Engineer: A tryptophan in a loop marks one edge of this largely acidic site on RaiA, a ribosome-associated translation inhibitor from Ignavibacteriota. The binder is a nanobody, numbered sequentially along its chain.

Target: MIINVTARHFKAWPELHELVVDAANGFLKYNESITRTDIVLSEENDKFIEFTVHVNSHTFHGEATGADFDKALHGASDKIVAQLRKLKEKMTNHKGKDVPEFLG

Starting nanobody: QVQLVESGGALVQPGGSLRLSCAASGFTTDIKAMRWYRQAPGKEREWVAGMIVRSGKPSYEDSVKGRFTISRDDARNTVYLQMNSLKPEDTAVYYCNVYSWESYWGQGTQVTVSS

Analyst: Every structure and outcome here is computed, not measured. The binder's framework W47 rests on that tryptophan, target W13. Its CDR1 and CDR2 loops face the helix carrying target E15, E18, L19 and D22, while CDR3 reaches target D70 and H74.

Engineer: Classify the first step, R35T with Y99H: affinity-enhancing, affinity-reducing or neutral?

Analyst: Strongly affinity-reducing, by prediction. In CDR1, R35 forms salt bridges with target E15 and D70; in CDR3, Y99 lies against target L19, D70 and L73. The variant has no reliable pose. Threonine lacks arginine's reach and charge, a plausible cause, though the swaps are not separated.

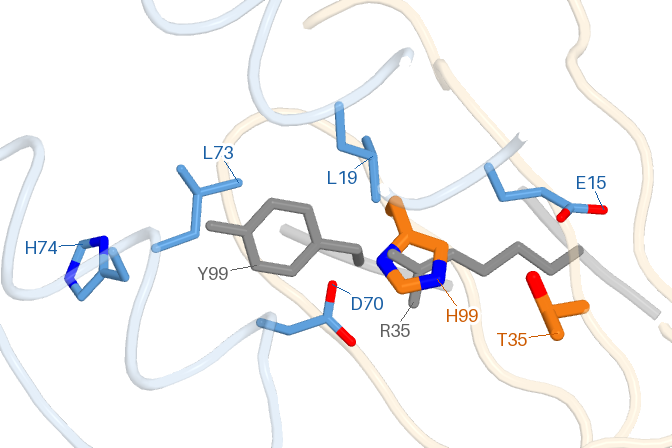
Y99H and R35T near target E15, L19 and D70, with old side chains gray, new ones orange and target residues blue. Dashes in these pictures mark polar contacts in a single prediction; the text follows the consensus of the predictions, so the two can differ.

Engineer: Will the target be bound less tightly after R54K and S59G in CDR2?

Analyst: Yes, far less tightly, the prediction says. R54 pairs with target D22, and S59 grazes target P14 and E15. Lysine keeps the charge and glycine loosens the backbone, but with no dependable pose, the contacts cannot explain so large a drop.

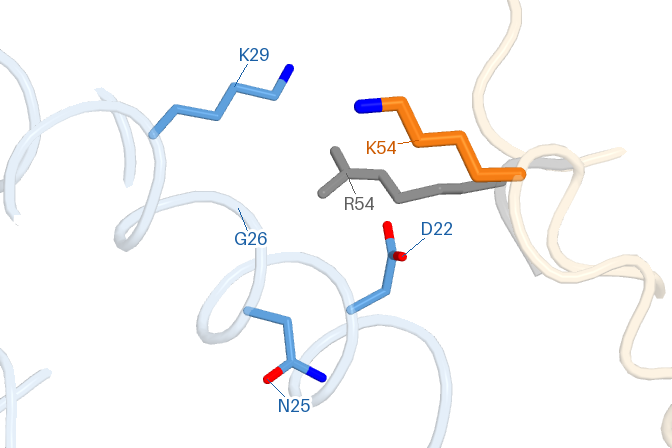
R54K overlaid on the earlier pose, near target D22 and N25.

Engineer: Are Y99I and S103L in CDR3 worth making?

Analyst: Probably not; binding is predicted to fall steeply. No convincing complex forms. Leucine cannot replace the hydrogen bond from S103 to target D70, which may matter alongside the reshaping of position 99.

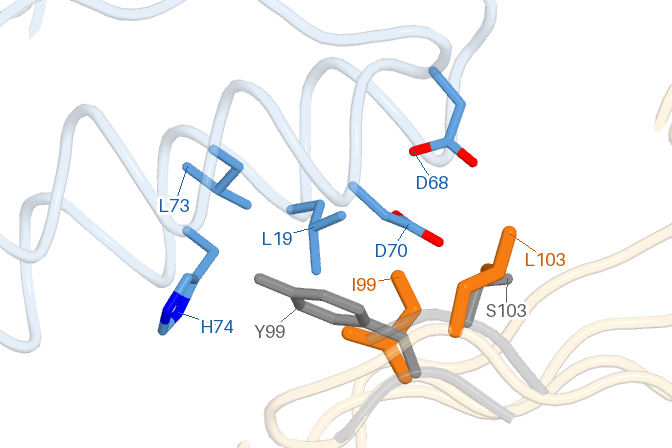
Y99I and S103L overlaid on the earlier pose, near target L19, D68 and D70.

Engineer: Does R35P with Y99I reduce the binder's hold?

Analyst: Yes, the modelled hold is greatly reduced, and the placement is uncertain. Proline removes the charge bridging target E15 and D70 and may distort the binder's strand. Y99I could also contribute.

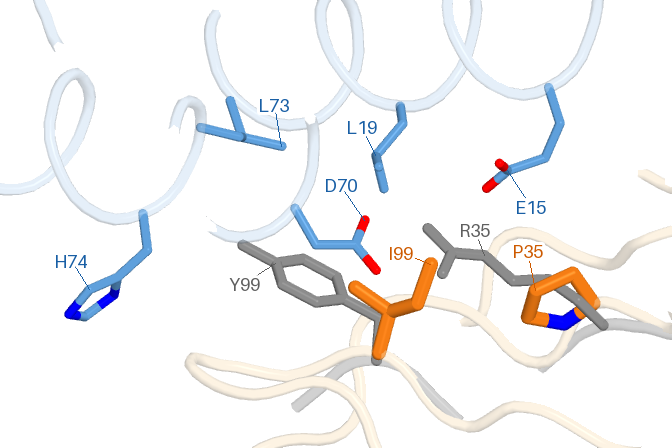
Y99I and R35P overlaid on the earlier pose, near target E15, L19 and D70.

Engineer: Is the variant with I52V and R54S, both in CDR2, a weaker or stronger partner?

Analyst: Weaker, as modelled. Valine keeps isoleucine's packing against target E18, L19 and D22. Serine trades arginine's salt bridge and packing at target D22 for a hydrogen bond, the likelier cost.

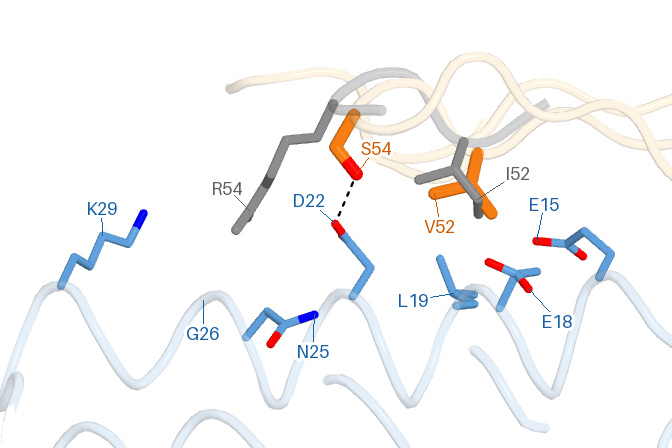
I52V and R54S near target E18, L19 and D22.

Engineer: How would you classify I52V, R54T and S103E together?

Analyst: Affinity-reducing, in the prediction. V52 preserves the packing, and T54 touches and hydrogen-bonds to target D22 without a salt bridge. E103 replaces a hydrogen bond to target D70 with negative charge beside target D68 and D70, suggesting repulsion.

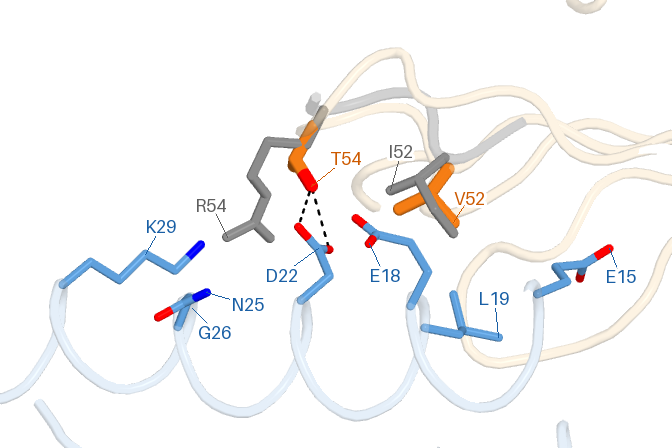
I52V and R54T near target L19, D22 and N25.

Engineer: Will binding be less tight after A33L, I52V and S59G?

Analyst: Yes, much less tight by prediction, with no trustworthy pose. A33 in CDR1 just brushes target E15 and L19, so leucine may not fit there. Since I52V has kept its contacts before, I suspect A33L or S59G.

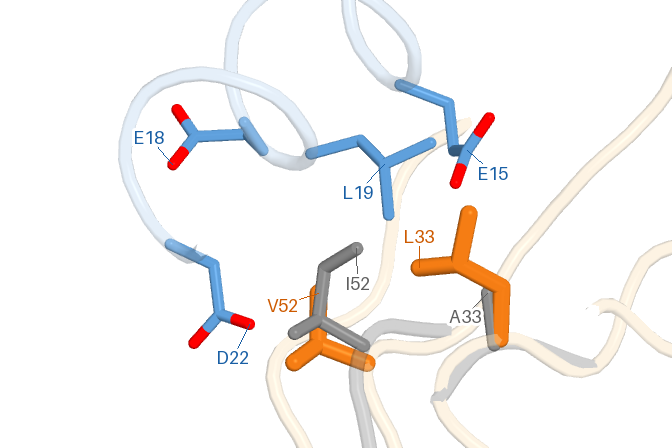
I52V and A33L overlaid on the earlier pose, near target E15 and L19.

Engineer: What about G50R, K57H and W101S? Worth it?

Analyst: Probably not; a large loss is expected, and the docking is unresolved. In CDR2, arginine may crowd the space between G50 and target E15, while histidine likely gives up K57's salt bridge to target E18. In CDR3, serine removes the ring lying against target H74 and S77.

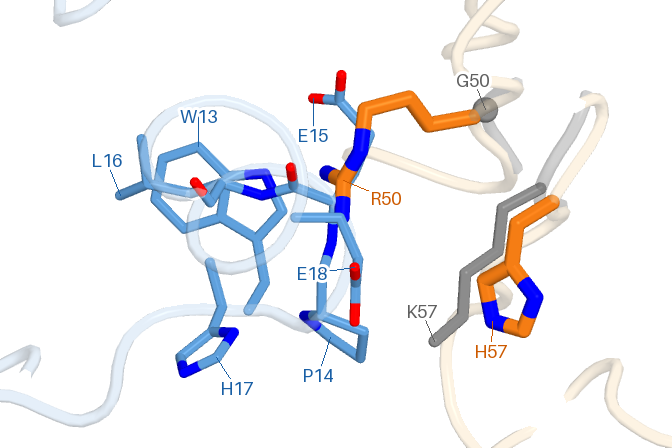
G50R and K57H overlaid on the earlier pose, near target E15 and E18.

Engineer: Do S55T and W101K loosen the hold?

Analyst: No, the predicted hold becomes firmer, and this becomes the current lead. In CDR2, S55 has no stable contact, whereas T55 grazes target D22. K101 keeps tryptophan's contact with target H74 but loses S77. Added positive charge may suit this acidic site, though the contacts alone do not explain the gain.

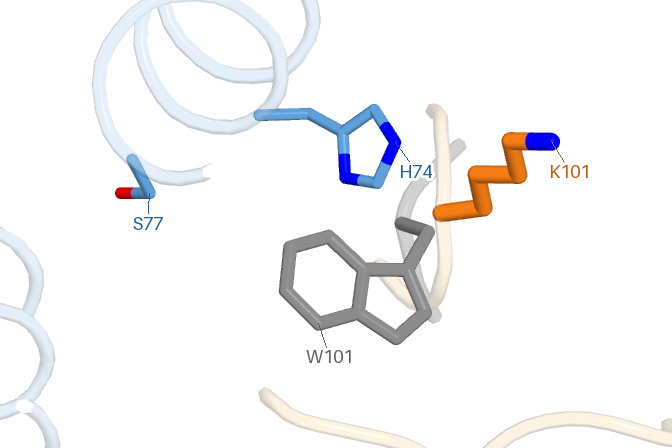
W101K near target H74 and S77.

Engineer: Do R54H and S103T make a weaker or stronger partner than the current lead?

Analyst: Weaker, the model suggests. T103 hydrogen-bonds to target D70 just as serine does. H54 hydrogen-bonds to target D22 but loses arginine's salt bridge and packing, apparently without compensation in this setting.

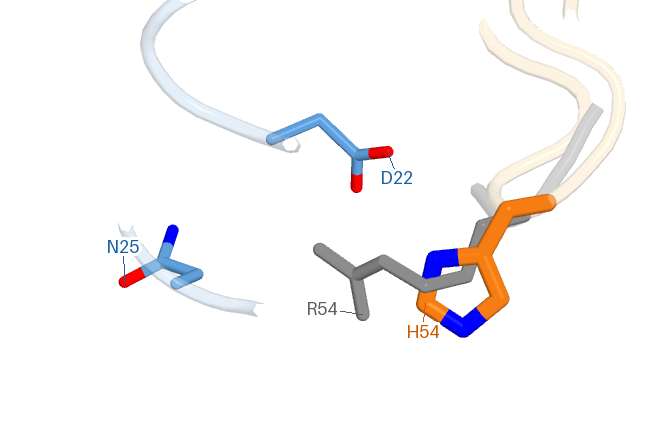
R54H near target D22 and N25.

Engineer: Classify I52V, Y99G and S103T together.

Analyst: Affinity-enhancing, as computed, and all three carry forward. V52 retains its contacts. G99 gives up tyrosine's packing and only skims target D70. T103 keeps the hydrogen bond to target D70 and now also rests against target D68, with hydrogen bonds that include a backbone one. Removing the ring may let CDR3 settle closer, but no swap is isolated.

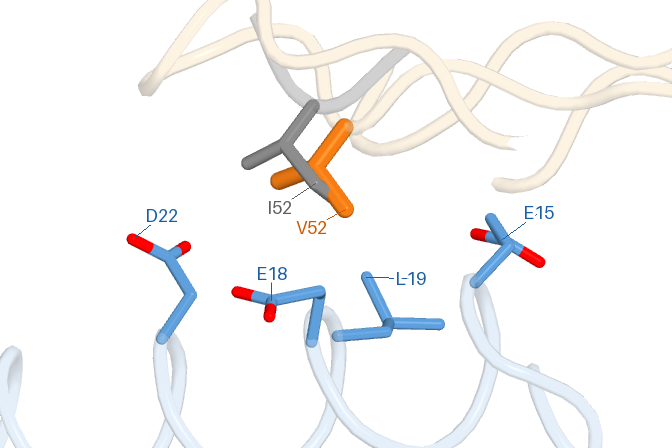
I52V near target E18, L19 and D22.

Engineer: Will the target be held less tightly after M51Y, K57Y and S59A in CDR2?

Analyst: Yes, far less tightly in the model, which finds no reliable pose. M51 hardly meets target E15. The clearer sacrifices are K57's salt bridge to target E18 and the hydrogen bond S59 now makes to target E15's backbone; neither replacement has the matching group.

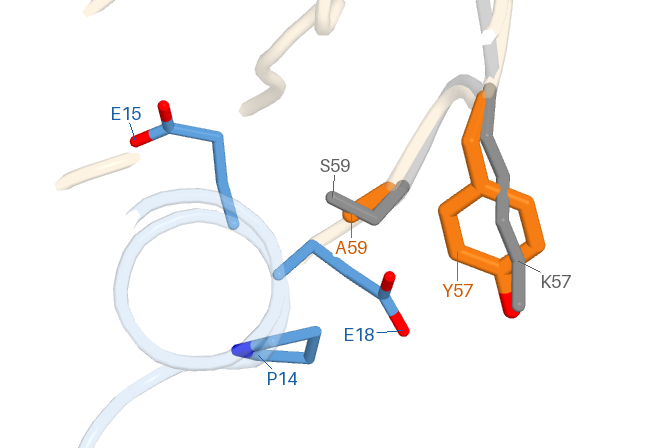
K57Y and S59A overlaid on the earlier pose, near target P14, E15 and E18.

Engineer: Is it worth trying G50R, G99H and S100R?

Analyst: Probably not; predicted binding drops sharply, leaving no settled pose. G50 lightly touches target E15, as G99 and S100 do target D70. Arginines look attractive beside acids, but these larger side chains may have too little room.

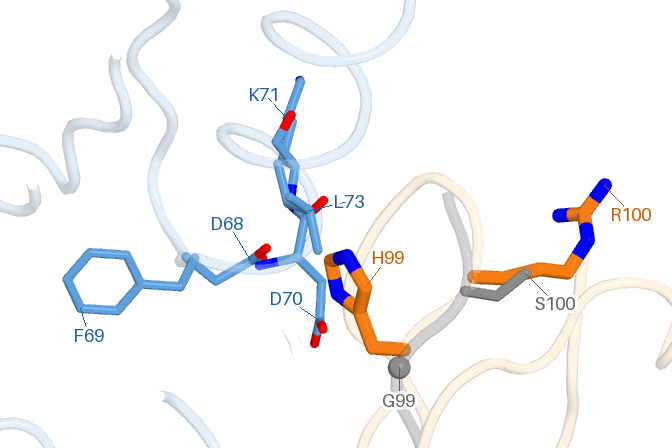
G99H and S100R overlaid on the earlier pose, near target D68, D70 and K71.

Engineer: Does combining A33N, K57Y and E102H reduce the hold?

Analyst: Yes, the computed hold is much reduced, with no credible pose. In CDR3, E102 leans on target K71 but sits near the like-charged target D68. Any relief from removing its charge may be outweighed by losing the bridge to target E18 or enlarging A33 beside target L19.

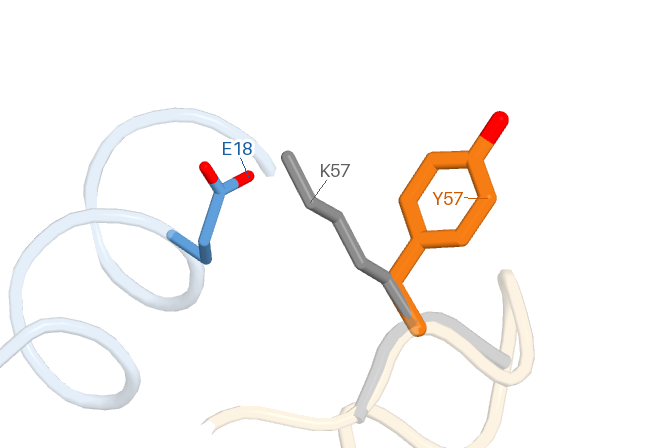
K57Y overlaid on the earlier pose, near target E18.

Engineer: Weaker or stronger with R54F, S100R and T103I?

Analyst: Much weaker, by prediction. F54 touches target D22 without a salt bridge, and R100 finds no lasting contact. I103 lies against target D68 and D70 but loses threonine's hydrogen bonds. Covering acids with nonpolar groups probably costs them water without supplying a partner.

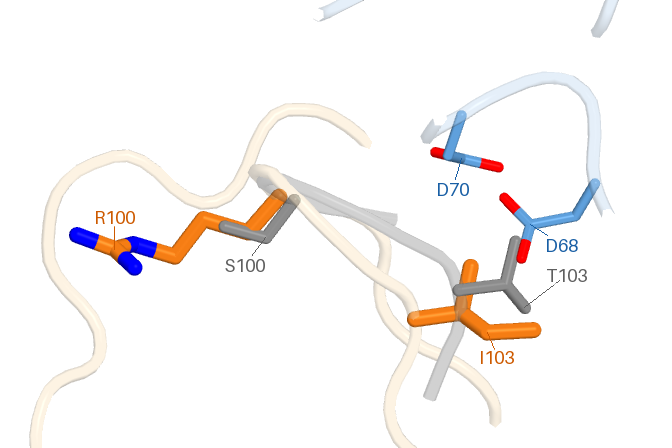
T103I and S100R near target D68 and D70.

Engineer: How do you classify K32V, G50R and T55I?

Analyst: Strongly affinity-reducing in the model, with the pose undetermined. K32 in CDR1 only grazes target L19, and T55 target D22. Every variant with G50R has lost its pose, hinting at crowding near target E15, although it never appears alone.

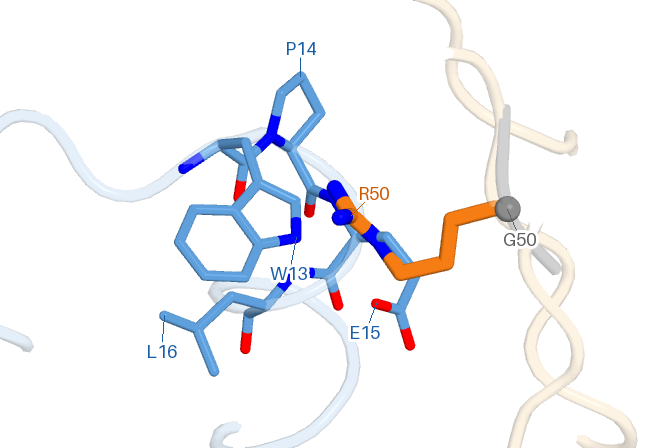
G50R overlaid on the earlier pose, near target W13, P14 and E15.

Engineer: Will binding be less tight after M51Y, R54H and P58T in CDR2?

Analyst: No, tighter by prediction, and this becomes the current lead. Y51, like methionine, just brushes target E15, and position 58 still has no stable contact. H54 trades the salt bridge for a hydrogen bond to target D22, this time keeping the packing.

Binder T55 gains packing on target D22 and a hydrogen bond to target E18, and binder A33 settles against target L19, while binder V52 leaves target D22. Replacing proline may let the loop readjust, which could explain why R54H fares differently here.

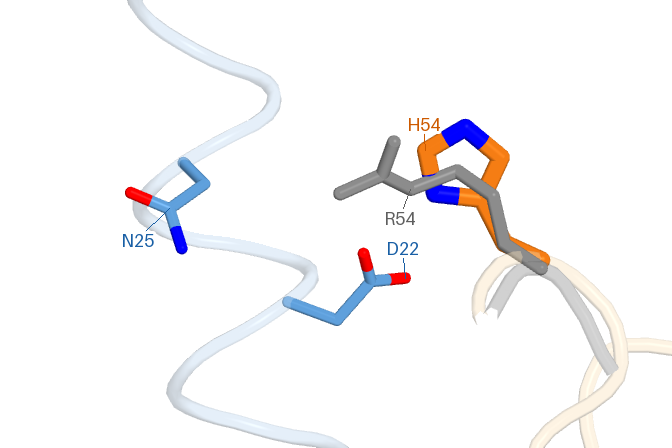
R54H near target D22 and N25.

Engineer: Would G99K, S100F and T103M be worthwhile?

Analyst: Probably not; a steep fall is predicted, with no dependable complex. Methionine lacks the hydroxyl that T103 offers target D68 and D70. Lysine and phenylalanine also add bulk where G99 and S100 skim target D70.

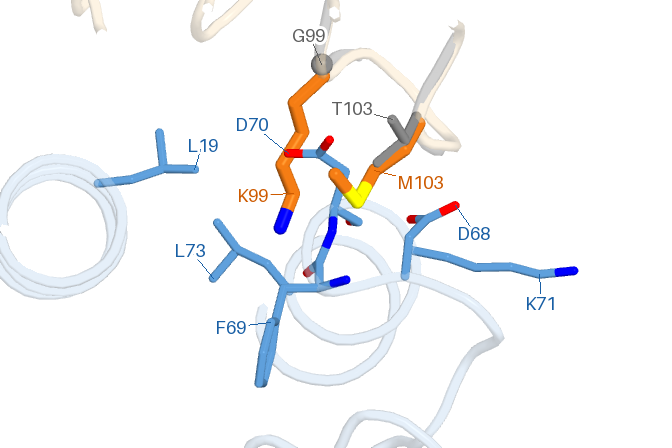
T103M and G99K overlaid on the earlier pose, near target D68, D70 and K71.

Engineer: Do V52L and V98Y reduce the hold?

Analyst: Yes, the modelled hold is reduced. L52 still meets target E18 and L19, and Y98 in CDR3, like valine, scarcely reaches target D70. But binder A33 loses its packing on target L19, and binder T55 its contacts with target E18 and D22. The added bulk may displace these neighbours.

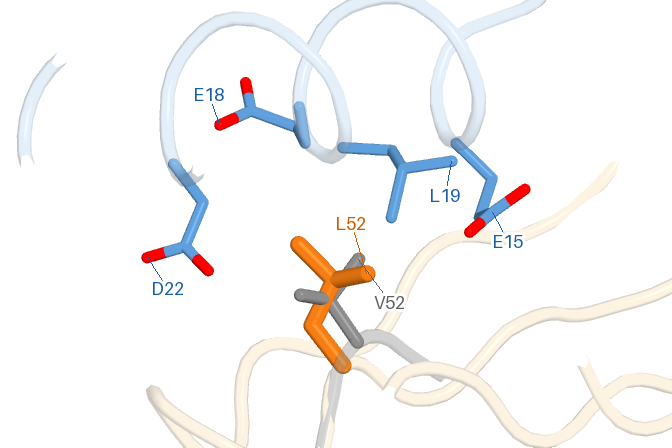
V52L near target E18, L19 and D22.

Engineer: Which design is best overall?

Analyst: The current lead, carrying M51Y, I52V, R54H, S55T, P58T, Y99G, W101K and S103T. Its interface is confidently modelled, and it is predicted to bind far better than the starting nanobody.

Final nanobody: QVQLVESGGALVQPGGSLRLSCAASGFTTDIKAMRWYRQAPGKEREWVAGYVVHTGKTSYEDSVKGRFTISRDDARNTVYLQMNSLKPEDTAVYYCNVGSKETYWGQGTQVTVSS

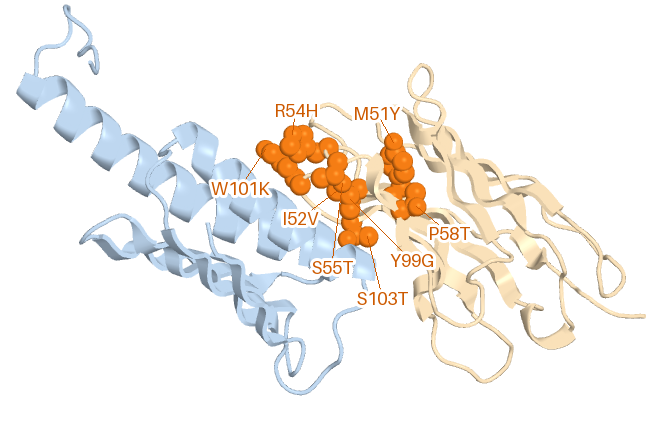
The final complex, target pale blue and binder pale orange, with changed side chains as orange spheres.

Engineer: What does this target want from a binder?

Analyst: The predictions favor well-placed partners for its acids: positive charge at binder R35 for target E15 and D70, and at binder K57 for target E18. Hydrogen bonds complete the pattern, from binder H54 to target D22, T55 to E18, S59 to the E15 backbone, and T103 to D68 and D70.

For packing, they favor compact binder A33 and V52 against target L19, aromatic binder W47 over target W13, P14 and E15, and binder K101 along target H74.

They disfavor removing the binder's charges at 35 and 57, adding bulk at 33, 50 or 100, refilling 99 once it is glycine, and putting acidic or nonpolar side chains at 103. Because the swaps come in groups, each of these preferences remains an inference.